# Mutating a nanobody against a GYD domain protein

The target, a GYD domain-containing protein from Trebonia sp.: MSTYLYHLVQTPATLAKLIAAPEDRRQTIEPIYKAVGGSVLGFWYGVGGTDVYVLGDLPDDVVATALATRVTSSGAFSSVTTTKLLTVADMLTALGGSAATAAYRAPGEPA

The starting nanobody: DVQLQASGGGSVQAGGSLRLSCVASQNVDSFLLLGWYRQVPGSQRERVALIVLDHIKYAGSVEGRFTISRDNAKNSIYLQMNNLKPEDSAVYYCRADLWFSYWGQGTQVTVSS

Predicted starting complex, target first:
Amino acid sequence: MSTYLYHLVQTPATLAKLIAAPEDRRQTIEPIYKAVGGSVLGFWYGVGGTDVYVLGDLPDDVVATALATRVTSSGAFSSVTTTKLLTVADMLTALGGSAATAAYRAPGEPA
Amino acid sequence: DVQLQASGGGSVQAGGSLRLSCVASQNVDSFLLLGWYRQVPGSQRERVALIVLDHIKYAGSVEGRFTISRDNAKNSIYLQMNNLKPEDSAVYYCRADLWFSYWGQGTQVTVSS
């Protein structure tokens, strides 16, 4: 289970459809996330209405990519970007990798 | 635009079987979600079965009796319905999602006791 942020840029045609028939797009996508064992953590529009941001949990990179490629193939968006996010704990673990290097450290030792 | 054509409904006695088919206007592996829903008059459509990628979910009332499947070569999704009960009588609708949801026209299933 990992956290992913999607950034989607709506086409003018998609916006035209939504103006003609407004709908709650968060409610439409929640069953998709739930079916794969994930969840939607947040759903926002950028000011101006063309940008969509979806933050959620998904099982792995393959599932996240499978959703992104199908959304891309729909033609509803001019851009679909997927960002995999680290937790604070993940980042602290990554930074702690230097502790093993520090234990090795004898800086000033000649080659 | 995506088009879905549902078929395979009919009348059967309780304990019988039916196989519903839905032909899509494009490759069924290209969709985010494929599914079957059902509706009786005066009620909301209820989910029967979904495929999202490789994940399959069933309503509890049909689990073990119904099987959803897909055939990408035929642009089709199926619902095999076994051990049918009078409570399964409804109009069955197929669904496929890209960003928007697309629905078939429905096919009637009638199960007599």

The site was mostly helical. It included a nonpolar stretch of the target (Ile32, Ala35, Val36, Val63, Leu67) bordered by Arg70 and facing the binder's CDR1 and CDR2, while CDR3 lay near target Leu18, Arg25 and Phe77. Numbering is sequential along each chain, not an antibody scheme.

All structures and binding changes here were computed by a structure prediction model, not measured. Each candidate was made from, and compared with, the best design so far, called the baseline.

## H55F

This candidate was expected to be a stronger binder and became the baseline. In CDR2, His55 had rested against target Val36 alone, whereas phenylalanine also reached Ala35 and Val63. A larger, nonpolar ring probably suited this hydrophobic patch better than a polar one.

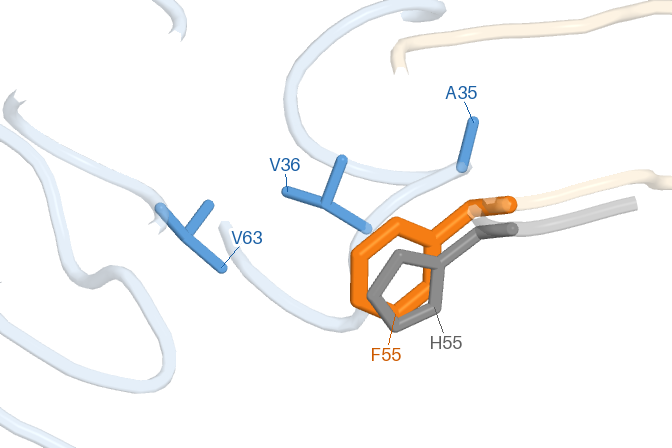
H55F beside target Ala35, Val36 and Val63, with the old side chain gray, the new one orange and target residues blue. Only one of the repeated predictions is pictured each time, with dashes for its possible hydrogen bonds; the text counts only contacts that most of the models share.

## D29N and S30T

By the model, these CDR1 mutations made binding more likely, and both were kept. Asn29 preserved aspartate's backbone hydrogen bond to target Arg70 and added another hydrogen bond to it. Thr30, like serine, only grazed target Arg70 and Ser73. The new bond is a plausible cause, though neither mutation was tested alone.

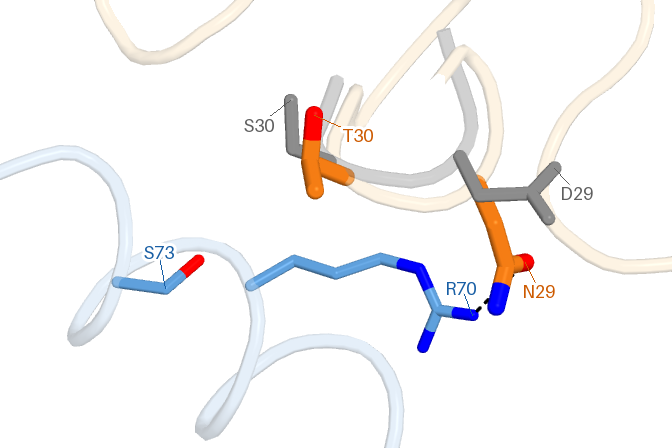
D29N and S30T with target Arg70 and Ser73.

## K57T and W99F

A weaker binder was predicted, so the baseline stood. CDR2's Thr57 touched target Ala35 as lysine had. In CDR3, Phe99 retained tryptophan's contacts with target Arg25, Ala76 and Phe77, but exchanged Ile29 for Thr14 and Leu18. The smaller ring may have filled this pocket less well, although the threonine could also have contributed.

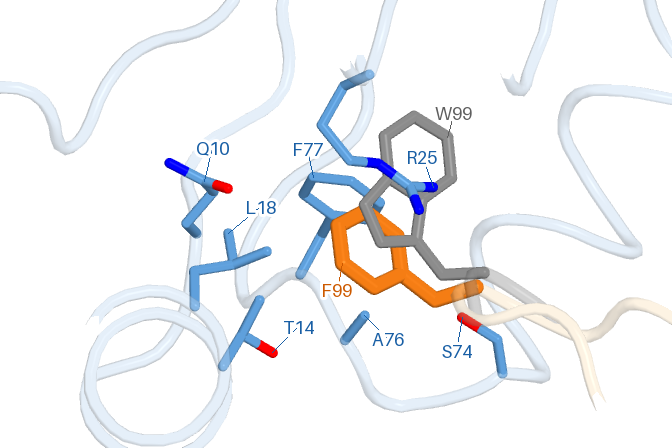
W99F among target residues including Leu18, Arg25 and Phe77.

## W99Q

Binding became far less likely in the model, and the mutation was dropped. Gln99 held the backbone hydrogen bond to target Arg25 and still touched Ala76, but lost the packing against Arg25, Ile29 and Phe77. A slim, polar side chain apparently could not replace tryptophan's broad aromatic surface.

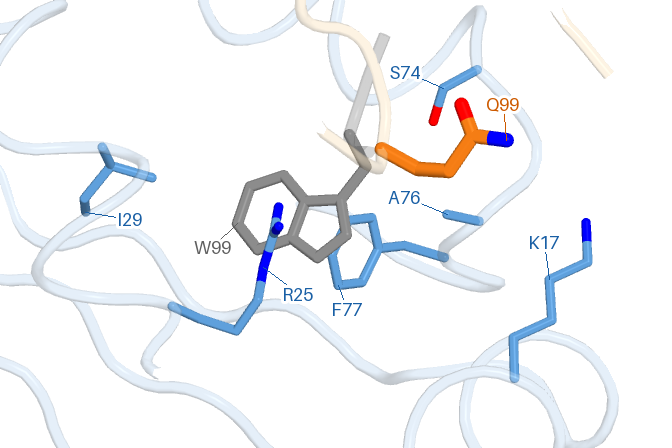
W99Q with target Arg25, Ile29, Ala76 and Phe77.

## L53M and F55A

This CDR2 pair was expected to bind much more weakly and was discarded. Met53 stayed against target Ala66, Leu67 and Arg70, trading Val63 for Val36. Ala55 merely brushed target Ala35, giving up the ring's hold on Val36 and Val63. That lost surface seems the likelier cause, though the effects were not separated.

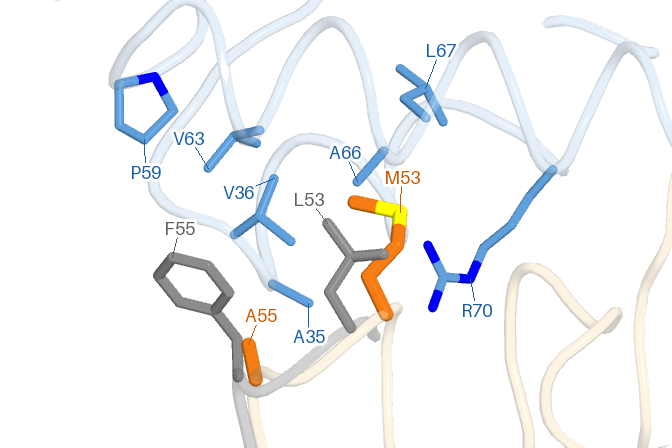
L53M and F55A near target Ala35, Val36, Val63 and Leu67.

## F55I

The model rated this candidate far less likely to bind, so Phe55 stayed. Isoleucine reached target Val36 but neither Ala35 nor Val63, and binder Asn29 lost its backbone bond to target Arg70. Hydrophobicity alone seemed insufficient: the ring's reach and flat shape probably mattered too.

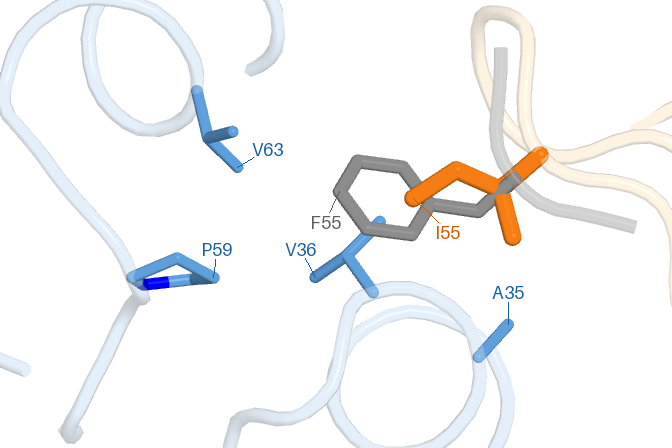
F55I with target Ala35, Val36 and Val63.

## L32F and L53P

Predicted binding fell sharply, and neither mutation was retained. The binder's Leu32 (CDR1) and Leu53 had both leaned on target Leu67 and Arg70. The model could not place the mutant with confidence, so its contacts offered no explanation. Crowding by phenylalanine or loop distortion by proline remained possibilities.

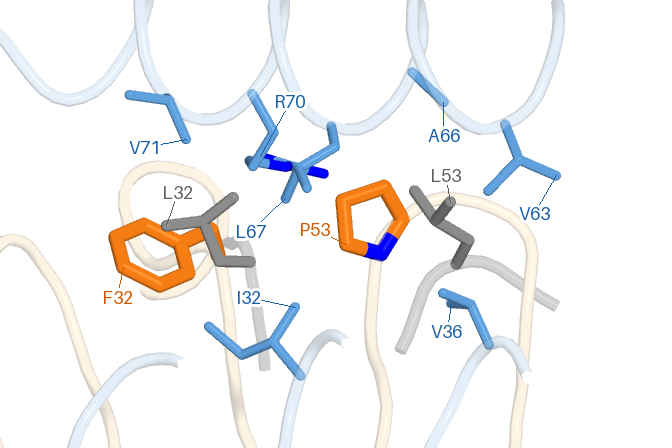
L32F and L53P near target Ile32, Ala66, Leu67 and Arg70.

## L33H and F100V

A much weaker binder was expected, leaving the baseline unchanged. CDR1's His33 touched target Ile32 as leucine had. CDR3's Val100 kept target Lys17 and Leu18 but, unlike phenylalanine, missed Thr14 and Arg25. Binder Leu32 also lost packing, and binder Arg95 came close to the similarly charged target Arg25. Either mutation might have unsettled the interface.

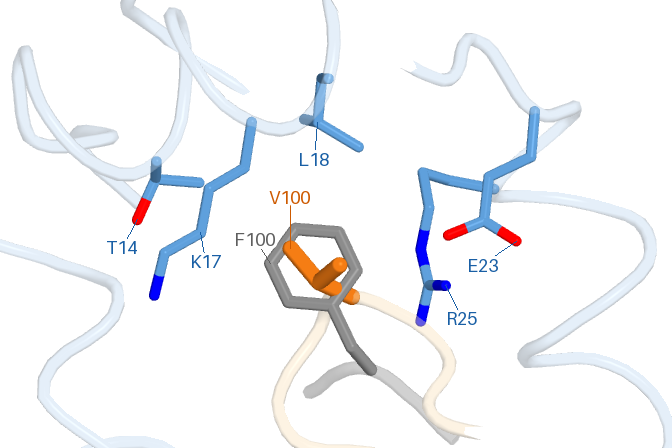
F100V with target Thr14, Lys17, Leu18 and Arg25.

## L32M and K57T

The likelihood of binding was about the same, by the model, and the pair was not adopted. Binder Met32 kept target Ile32, Arg70 and Val71 while losing Leu67, and Thr57 again touched target Ala35. Methionine seemed a passable substitute for leucine. The result also suggested that W99F had caused the earlier decline with K57T.

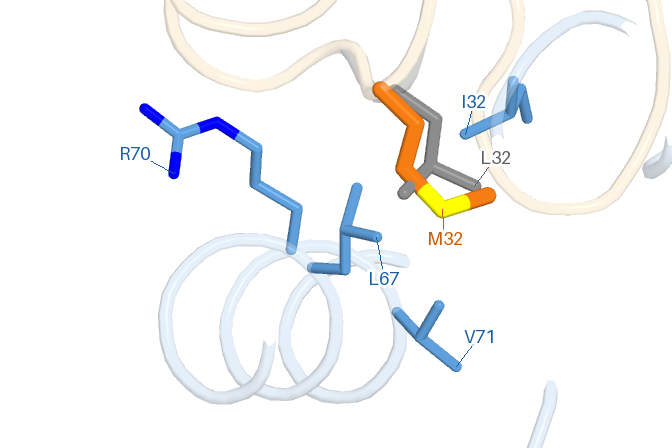
L32M with target Ile32, Leu67, Arg70 and Val71.

## L32T and L53E

This candidate was predicted to bind far more weakly and was set aside. Binder Thr32 lost target Ile32, Leu67 and Val71, retaining only Arg70. Glu53 formed a salt bridge with target Arg70 but left Val63 and Leu67. The charge pair apparently could not repay the lost hydrophobic packing.

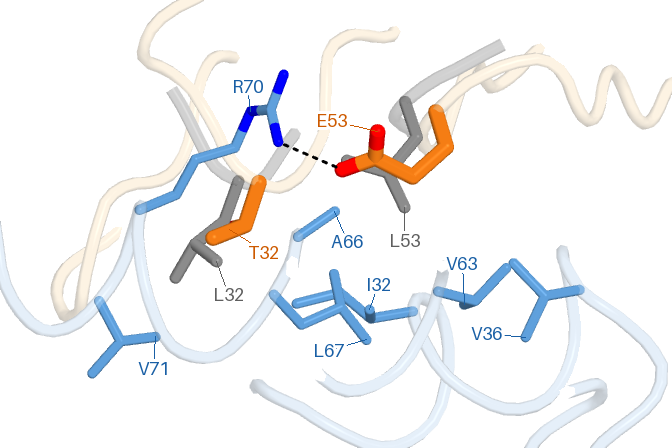
L32T and L53E near target Ile32, Val63, Leu67 and Arg70.

## I56T

Expected binding hardly moved, and the baseline kept Ile56. Neither side chain at this CDR2 position made lasting contact with the target, which probably explained the tolerance.

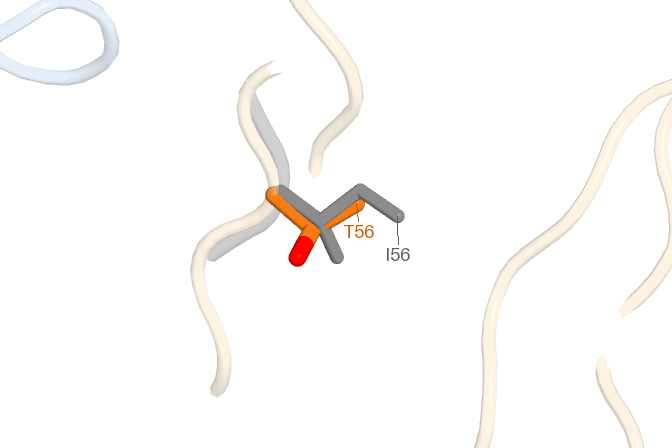
I56T, with no target residue close enough to draw.

## N29Q

The model made this candidate less likely to bind, so Asn29 remained. Glutamine kept the backbone bond to target Arg70 but lost the additional hydrogen bond. With the same amide on a longer arm, it probably missed the geometry that asparagine achieved.

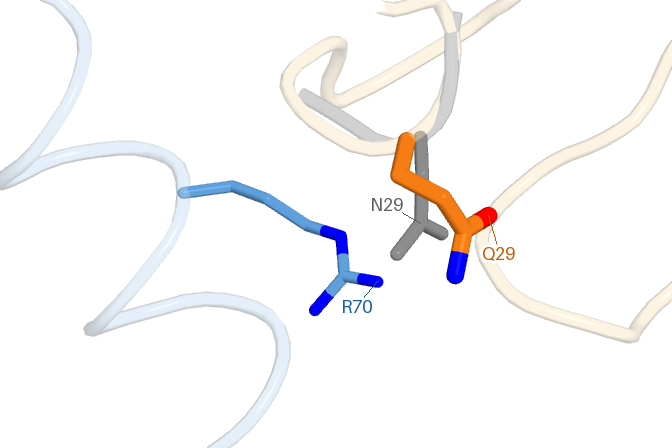
N29Q beside target Arg70.

## L53F and K57R

Predicted binding was essentially unchanged, and the pair was not kept. Phe53 touched target Val63 and Ala66 but lost leucine's contacts with Leu67 and Arg70. Arg57 packed against target Ala35, as lysine had, and added a hydrogen bond to its backbone. A loss and a gain may have cancelled.

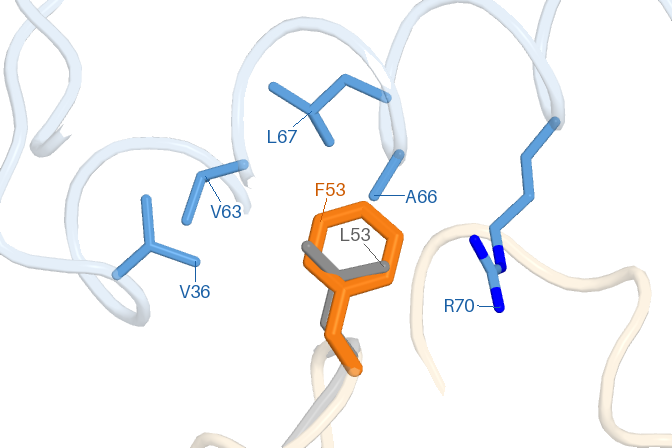
L53F with target Val63, Ala66, Leu67 and Arg70.

## L33G and K57R

A stronger binder was expected, and both mutations entered the baseline. Arg57 again bonded to the backbone of target Ala35, while Gly33 gave up most of leucine's contact with target Ile32. Elsewhere, binder Leu32 left target Arg70, but Leu50 gained target Pro31, and Trp99 gained target Phe43 and a hydrogen bond to Gln10. Removing bulk may have let the nanobody settle differently, though neither mutation could be credited alone.

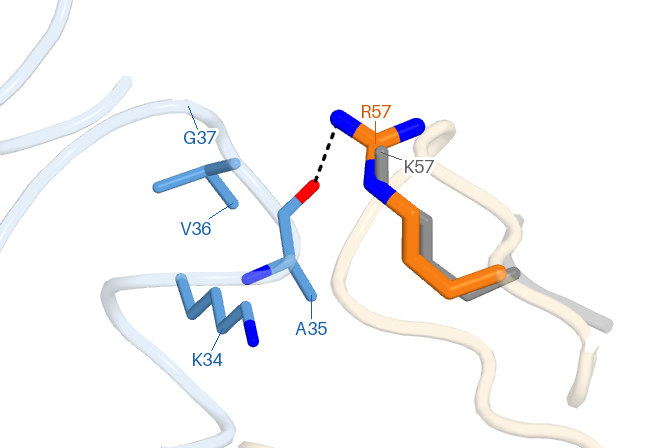
K57R near target Lys34, Ala35, Val36 and Gly37.

## L32V and F55G

By the model, binding was much less likely, and the baseline held. Binder Val32 kept target Ile32 but fell short of Leu67 and Val71. Gly55 scarcely met target Ala35, and Arg57's hydrogen bond shifted from that residue's backbone to target Lys34's. Shrinking both side chains probably left the nonpolar surface poorly covered.

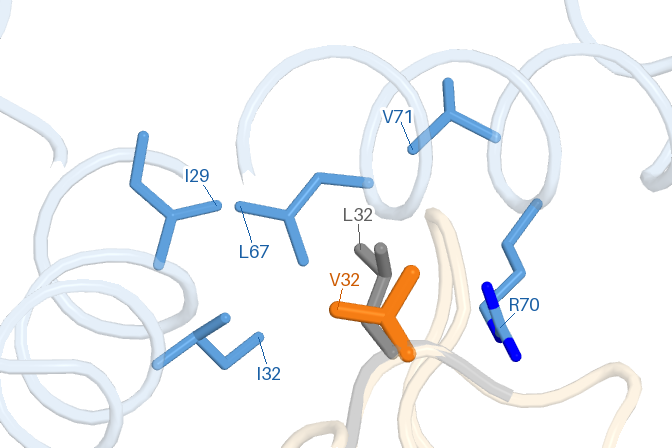
L32V with target Ile32, Leu67, Arg70 and Val71.

## G33R

This mutation was expected to weaken binding greatly and was rejected. Arg33 only skimmed target Pro31 and Ile32, while binder Arg47 and Leu50 lost target Pro31 and Leu53 lost target Val63. A long, charged side chain may have pushed the surfaces apart, despite a new salt bridge between binder Asp1 and target Lys17.

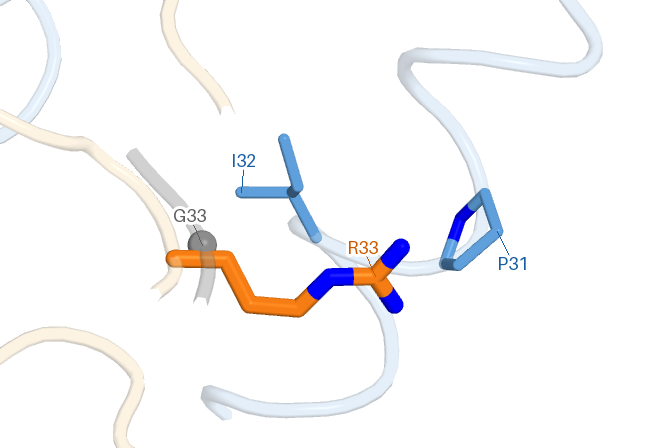
G33R beside target Pro31 and Ile32.

## D97Y

The model saw little difference in the likelihood of binding, so Asp97 stayed. At this CDR3 position, aspartate had touched target Thr28, and tyrosine touched target Ile32 instead, seemingly an even trade.

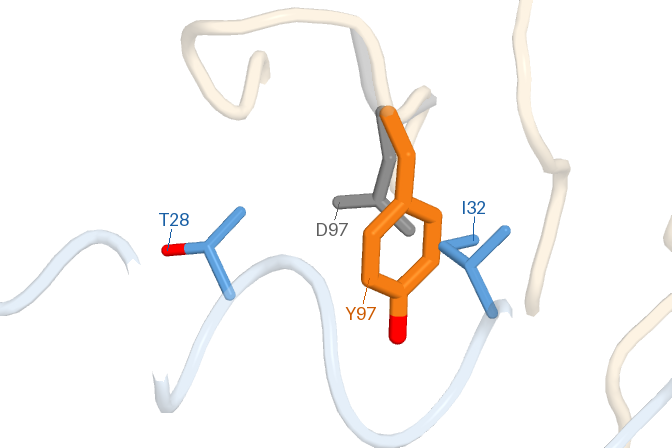
D97Y with target Thr28 and Ile32.

## The final design

The best design carried D29N, S30T, L33G, H55F and K57R. It had a confidently modelled interface and was expected to be a far stronger binder than the starting nanobody.

Its sequence: DVQLQASGGGSVQAGGSLRLSCVASQNVNTFLGLGWYRQVPGSQRERVALIVLDFIRYAGSVEGRFTISRDNAKNSIYLQMNNLKPEDSAVYYCRADLWFSYWGQGTQVTVSS

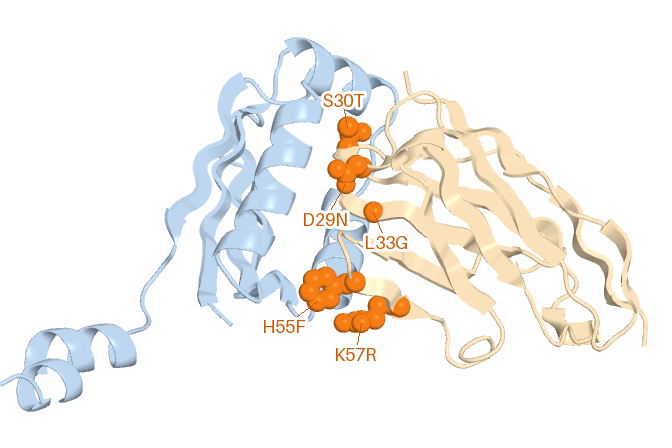
The final complex, with the target pale blue, the binder pale orange and side chains differing from the start as orange spheres.

## What this target wants

The predictions favored a largely hydrophobic interface. Binder position 55 did best with phenylalanine across target Ala35, Val36 and Val63, and position 99 with tryptophan among target Arg25, Ile29 and Phe77. Leucines at binder positions 32 and 53 covered target Leu67 and its neighbors, with methionine apparently tolerated at 32. Phe100 against target Leu18 also looked worth keeping, though it was never changed alone.

Among polar contacts, the model favored binder Asn29 over glutamine for bonding to target Arg70. Arg57, bonded to target Ala35's backbone, helped in combination with Gly33. Binder positions 56 and 97 accepted the substitutions tried.

The predictions argued against shrinking the aromatic side chains at binder positions 55 and 99, making 32 and 53 polar together, even for a salt bridge, and placing arginine at 33.